Engineer: The target is a TfoX/Sxy family protein from Xanthomonadales, possibly a single domain of it: MTQGRASKTNLASEYVAYIADQLSAHREVQVKRFFGGVALLANNIQFAIIMKDTLYFCVHPDNRQHYLDRGMGPFTYQTAKGTVSVQRYYEVPADILEDSEILASWMDIAMVDARQ

The starting nanobody, numbered sequentially along the chain, is: QVQLVESGGGLVQSGDSLRLSCTASGRDAGGVLMGWYRQAPGKRRELVADIVSDTYPNYADSVKGRFTISRDNTKDTVYLQMNSLKPEDTAVYYCNAYNLESQRSYWGKGTQVTVSS

Predicted structure:
Amino acid sequence: MTQGRASKTNLASEYVAYIADQLSAHREVQVKRFFGGVALLANNIQFAIIMKDTLYFCVHPDNRQHYLDRGMGPFTYQTAKGTVSVQRYYEVPADILEDSEILASWMDIAMVDARQ
Amino acid sequence: QVQLVESGGGLVQSGDSLRLSCTASGRDAGGVLMGWYRQAPGKRRELVADIVSDTYPNYADSVKGRFTISRDNTKDTVYLQMNSLKPEDTAVYYCNAYNLESQRSYWGKGTQVTVSS
Repeated sequence: MTQGRASKTNLASEYVAYIADQLSAHREVQVKRFFGGVALLANNIQFAIIMKDTLYFCVHPDNRQHYLDRGMGPFTYQTAKGTVSVQRYYEVPADILEDSEILASWMDIAMVDARQ
Repeated sequence: QVQLVESGGGLVQSGDSLRLSCTASGRDAGGVLMGWYRQAPGKRRELVADIVSDTYPNYADSVKGRFTISRDNTKDTVYLQMNSLKPEDTAVYYCNAYNLESQRSYWGKGTQVTVSS
């Protein structure tokens, strides 16, 4: 049941394990190393990343307001030229993580958005 | 469009250190995630290390504790400090950059590292 989740180095994070478990109740999720964090895939589609114990879903511009209305922002990181703001990935609100039915709905939307 | 230039390779003895650098340039260079891959003769290309910023690097198990990836916040440059080199580290080392927004990957031409016993 959970053997594949526990076998990778980055899967030892309590947060990563928690998120992967929550999402796997809805769809099978693959976890891969991704630039200092992890990427989450379903059906070979990268729909999410986890960076510094924060979950971000892939977001098409048409669905961006959905995140903005809840006060969520894009994934950001520092470079030589300042802060980069990645508009393709937005933080998933904590209250969504605690509601499995709503989380599943947001995950499905993110999978569609990732394909576009 | 991102161009990557690696430097710092060479021939060294087992136990020596080398420091590789990779500088990104071009229109989209400021926003890329960066890392290092290597390819030994007859083997497939493998991840060595990658990094988002200067905070959370990833390393292949075979180099953990010996190699350190870092990023210079004042330049678009990443470094790979390779300590305690072994003959099995001999490979062409490739810089990789990934733009999260466009989902595009870019590769350097590679720099040869040769470790003799």

Analyst: Every structure and outcome here is a computed prediction, not an assay measurement.

Engineer: What does Y98W do in the first trial?

Analyst: The binder's Tyr98, in CDR3, rests against the target's Phe34 and Phe35. With tryptophan, computed binding goes down. No reliable pose emerges, so I can only infer that the wider double ring fits poorly beside the two phenylalanines.

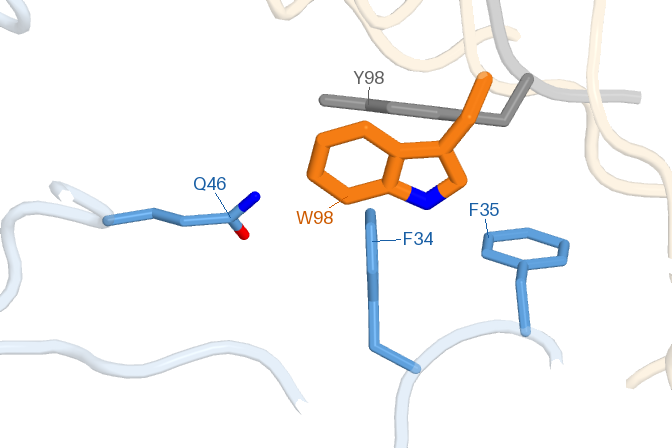
Y98W is shown near the target's Phe34, Phe35 and Gln46, with the old side chain gray, the new one orange and target residues blue. The close-ups each come from a single predicted structure, whose polar contacts are dashed; the text follows the consensus of the predictions, so the two can differ.

Engineer: What about V52I, in CDR2?

Analyst: The binder's Val52 touches the target's Phe35 and Tyr77. Predicted binding is about the same after the swap. Isoleucine keeps both partners and reaches the target's Met51, but the binder's Gln103 loses a hydrogen bond to the target's Arg88, so gains and losses may cancel. The starting design remains the parent.

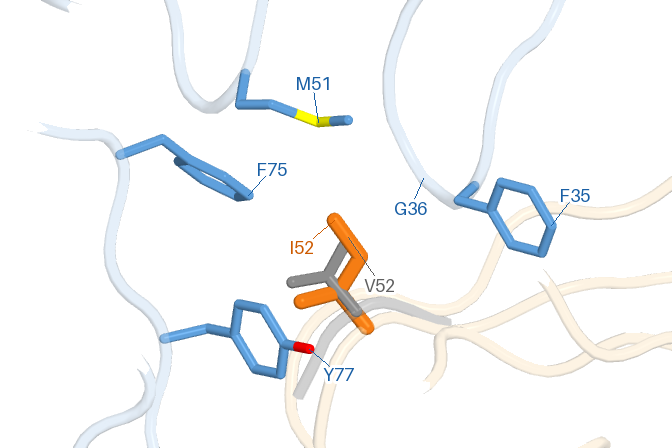
V52I is shown with the target's Phe35, Met51, Phe75 and Tyr77.

Engineer: And N58D?

Analyst: The binder's Asn58, also in CDR2, lies against the target's Arg33 and Gly36. The swap is predicted to stabilize the complex. Aspartate preserves those contacts and adds a salt bridge to Arg33, probably the source of the gain, since it supplies a complementary charge with almost no change in shape. This becomes the parent.

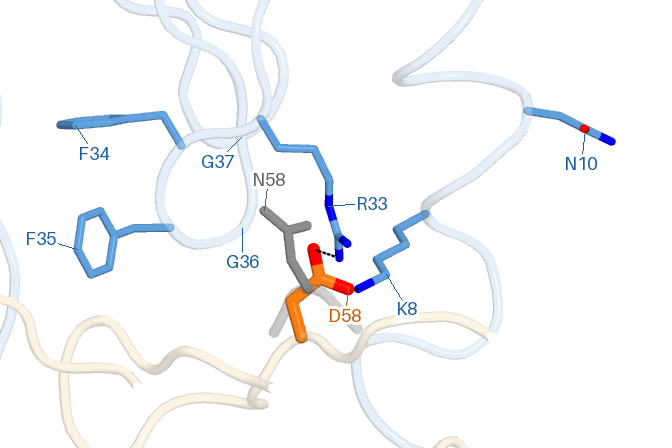
N58D is shown among target residues including Arg33, Phe35 and Gly36.

Engineer: How does T55G fare?

Analyst: The binder's Thr55, in CDR2, has no lasting contact with the target. Computed binding holds roughly level. Glycine makes no steady contact either, which suggests this side chain contributes little in the present pose. The swap is not kept.

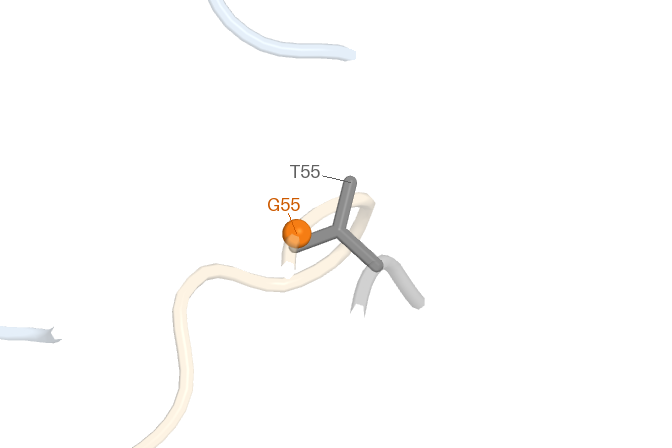
T55G is shown with no target residue close enough to be drawn.

Engineer: What happens with G35E?

Analyst: The binder's Gly35, in CDR1, only grazes the target's Phe35. Predicted binding is weaker. Glutamate presses against that ring, while the binder's Asp50 loses its hydrogen bond to the Phe35 backbone. A charged group likely suits this greasy spot poorly and disturbs its neighbors.

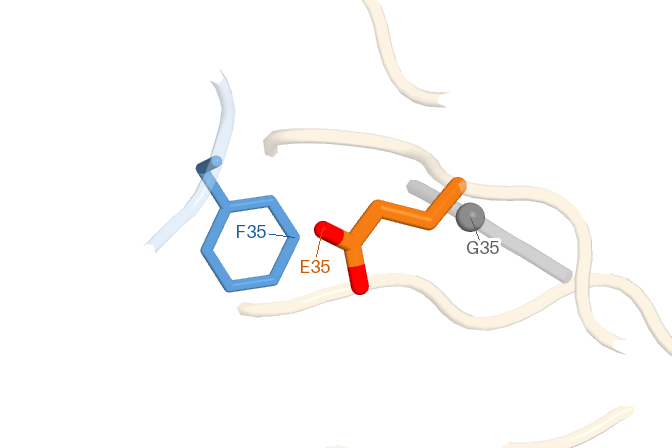
G35E is shown beside the target's Phe35.

Engineer: What does V52L give?

Analyst: The parent still has valine there, against the target's Phe35 and Tyr77. Computed binding goes up sharply. Leucine touches the same rings, but the pose shifts: the binder's Ser53 meets the target's Tyr77, and its Gln103 hydrogen-bonds to the backbone of the target's Ala114, while a few other contacts lapse. Since isoleucine brought no gain, shape probably matters: leucine branches farther from the backbone and may seat better against the rings. This is the new parent.

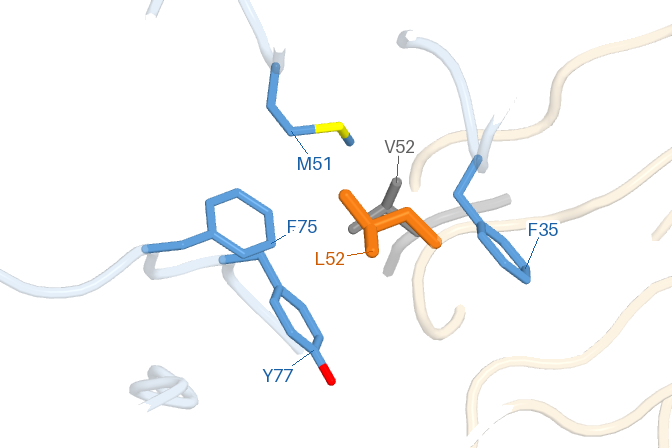
V52L is shown with the target's Phe35, Met51, Phe75 and Tyr77.

Engineer: And Y59K?

Analyst: The binder's Tyr59, in CDR2, uses its backbone to hydrogen-bond to the target's Arg33. The swap is predicted to destabilize the complex greatly. The pose moves, and lysine merely brushes the target's Asn10 and Arg33. The binder's Asp50 also trades its bond to the target's Phe35 backbone for one to Gly36. A positive charge near Arg33 may be unwelcome, or the tyrosine ring may have supported the local structure.

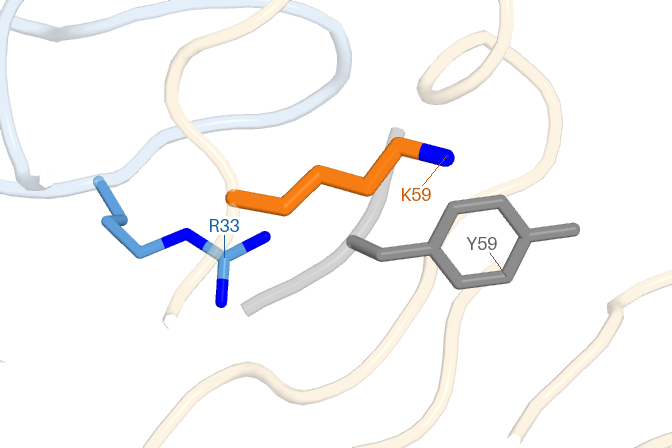
Y59K is shown near the target's Arg33, with the old binder laid onto the new pose.

Engineer: What comes of I51F+Q103Y?

Analyst: The binder's Ile51, in CDR2, hardly meets the target's Phe35. Its Gln103, in CDR3, lies against the target's Arg88 and Tyr89 and hydrogen-bonds to Tyr89 and the Ala114 backbone. Predicted binding is much weaker, with no dependable pose. Either new ring could cause crowding, and tyrosine may not reproduce glutamine's bonds, but the two effects cannot be separated.

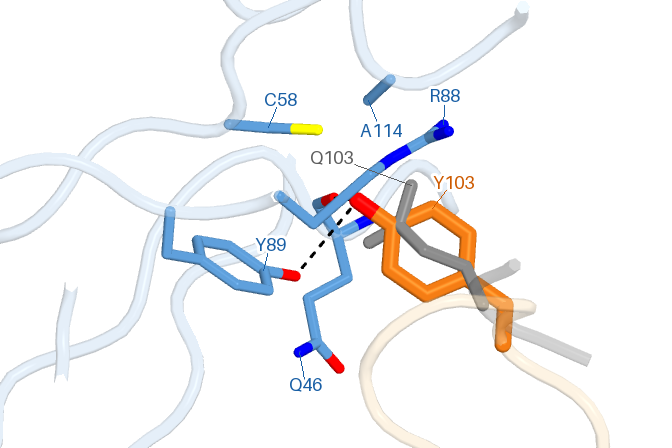
Q103Y is shown with the target's Gln46, Arg88, Tyr89 and Ala114.

Engineer: How about E101L?

Analyst: The binder's Glu101, in CDR3, touches the target's Val86 and Gln87 and hydrogen-bonds to the backbone of Gln87 and Arg88. Its own backbone also bonds to Arg88. Computed binding drops steeply. Leucine retains only that last bond, and the binder's nearby Leu100 and Gln103 lose contacts too. The carboxylate probably anchors CDR3 to the target's main chain, which a hydrocarbon side chain cannot do.

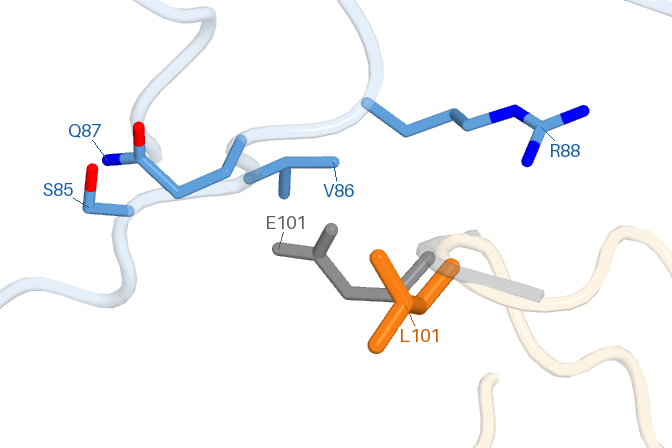
E101L is shown with the target's Ser85, Val86, Gln87 and Arg88.

Engineer: What is the result of D50E+T55S?

Analyst: The binder's Asp50, in CDR2, sits against the target's Phe35 and hydrogen-bonds to its backbone, while Thr55 now skims the target's Gln78. The pair is predicted to destabilize the complex. Glutamate keeps both interactions, serine has no steady partner, and the binder's Leu47 leaves the target's Arg33. The longer acid may strain the fit, but neither swap is tested alone.

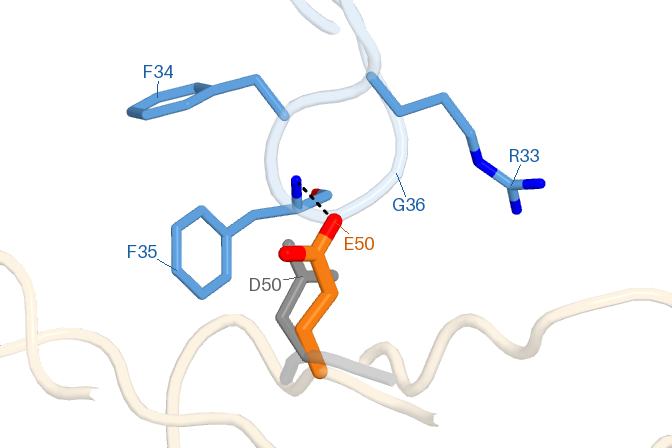
D50E is shown with the target's Arg33, Phe34, Phe35 and Gly36.

Engineer: And D50Y?

Analyst: This replaces the same aspartate, with its bond to the backbone of the target's Phe35. Predicted binding is far weaker, and no trustworthy pose is found. Tyrosine is presumably too bulky to take over a short acid's bond to this loop.

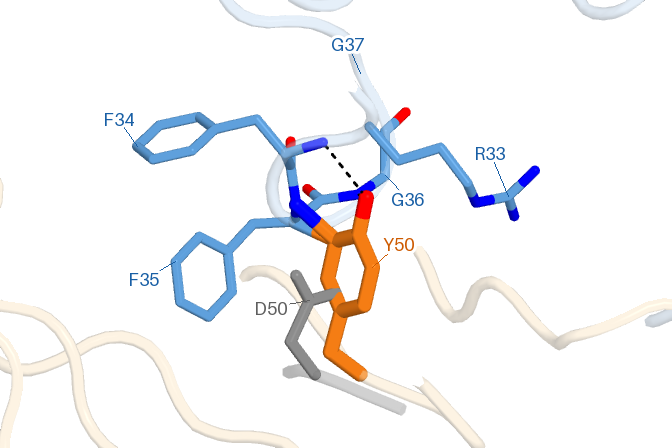
D50Y is shown beside the target's stretch from Arg33 to Gly37.

Engineer: What does L52T do?

Analyst: The binder's Leu52 rests on the target's Phe35 and Tyr77. Computed binding goes down by a wide margin. Threonine keeps Phe35 but loses Tyr77, and a new salt bridge from the binder's Asp54 to the target's Lys52 does not compensate. Like valine and isoleucine, threonine branches close to the backbone, and it is polar too, so it likely suits these rings less well than leucine.

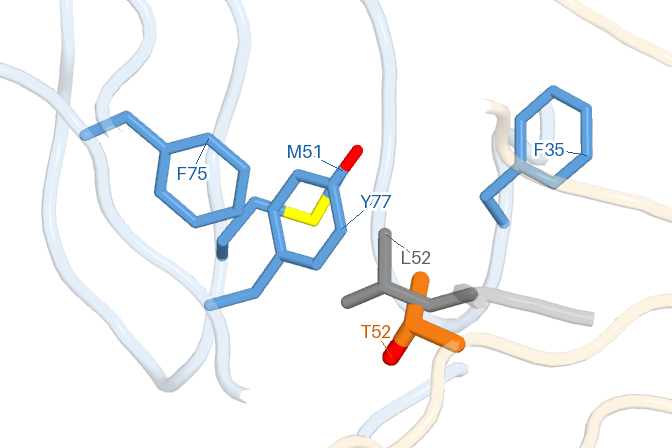
L52T is shown with the target's Phe35, Met51, Phe75 and Tyr77.

Engineer: What about L33G+P57I?

Analyst: The binder's Leu33, in CDR1, contacts the target's Phe35 and Tyr77, while its Pro57, in CDR2, has no regular partner. Predicted binding is stronger. Both new residues only brush the target, but CDR2 gains contacts: Leu52 reaches the target's Phe75, Tyr56 meets its Met51, and Thr55 hydrogen-bonds to its Lys52. Removing bulk or freeing the backbone from proline may let that loop settle, though neither swap can be credited alone. Both pass into the parent.

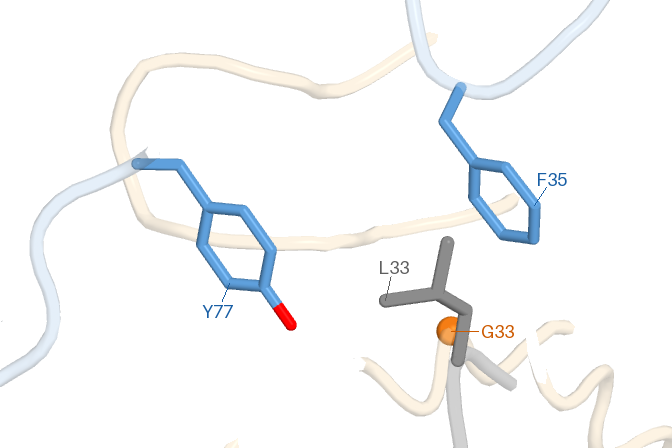
L33G is shown with the target's Phe35 and Tyr77.

Engineer: How does V32L+G33Y turn out?

Analyst: In CDR1, the binder's Val32 lightly touches the target's Tyr77, and its Gly33 lightly touches Phe35. Together the swaps are predicted to destabilize the complex severely. Leucine finds no steady contact, while tyrosine meets both target rings and hydrogen-bonds to Tyr77. However, the binder's Leu52 loses the target's Phe35, and its Thr55 and Asp58 lose contacts too. The new ring may displace CDR2, although V32L could share responsibility.

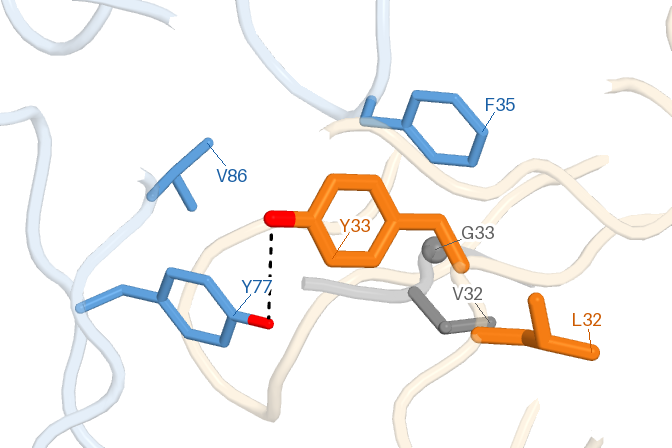
G33Y and V32L are shown with the target's Phe35, Tyr77 and Val86.

Engineer: And Y98R?

Analyst: The binder's Tyr98 still lies against the target's Phe34 and Phe35. Computed binding is essentially unchanged. Arginine keeps both contacts and hydrogen-bonds to the target's Gln46, while the binder's Gln103 loses its bonds to Gln46 and Arg88. A flexible chain seems to fit where the rigid tryptophan fared poorly, but with no net gain, so the parent keeps tyrosine.

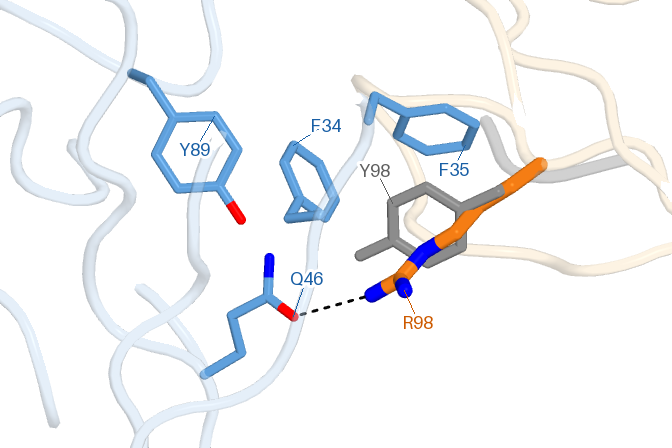
Y98R is shown with the target's Phe34, Phe35, Gln46 and Tyr89.

Engineer: What does M34L do?

Analyst: The binder's Met34, in CDR1, makes only glancing contact with the target's Phe35. Predicted binding stays about where it was. Leucine is just as peripheral, so this conservative swap probably matters little to the interface. It is not carried forward.

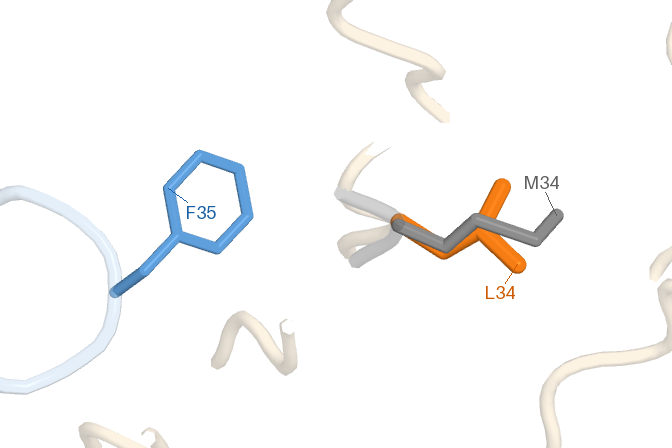
M34L is shown beside the target's Phe35.

Engineer: Which design is best overall?

Analyst: The one carrying L33G+V52L+P57I+N58D, whose predicted binding is far stronger than the starting design's, with a confidently modelled interface. Its sequence is: QVQLVESGGGLVQSGDSLRLSCTASGRDAGGVGMGWYRQAPGKRRELVADILSDTYIDYADSVKGRFTISRDNTKDTVYLQMNSLKPEDTAVYYCNAYNLESQRSYWGKGTQVTVSS

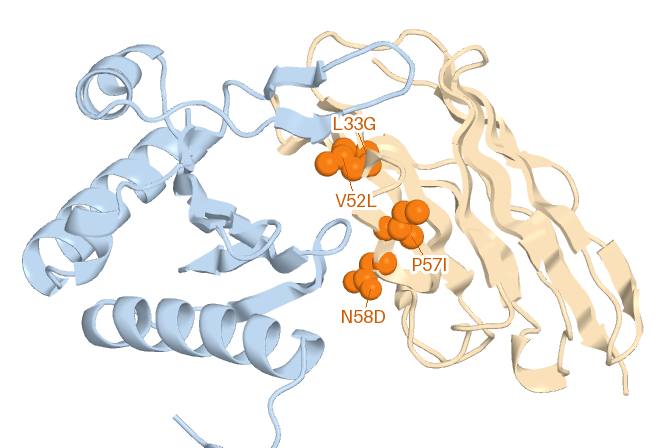
The final complex is shown with the target pale blue, the binder pale orange and the side chains that differ from the start as orange spheres.

Engineer: So what does this target want from a binder?

Analyst: The predictions favor well-shaped hydrophobic contact with the target's aromatic residues. Leucine at binder position 52 covers Phe35, Phe75 and Tyr77, and does better than valine, isoleucine or threonine. The binder's Tyr56 and Leu100 extend that packing, though neither was varied. At binder position 98, tyrosine or arginine suits the target's Phe34 and Phe35.

Around that patch, they favor acids at three binder positions: Asp58 for the target's Arg33, Asp50 for its Phe35 backbone, and Glu101 for the backbone of its Gln87 and Arg88. The binder's Gln103 adds hydrogen bonds nearby. Glycine at binder position 33 and isoleucine at 57 are favored as a pair.

They disfavor tryptophan at binder position 98, tyrosine at 50, glutamate at 35, lysine at 59 and leucine at 101, along with the pairs I51F+Q103Y, D50E+T55S and V32L+G33Y. Across these predictions, an added contact is worth little if it displaces the ones around it.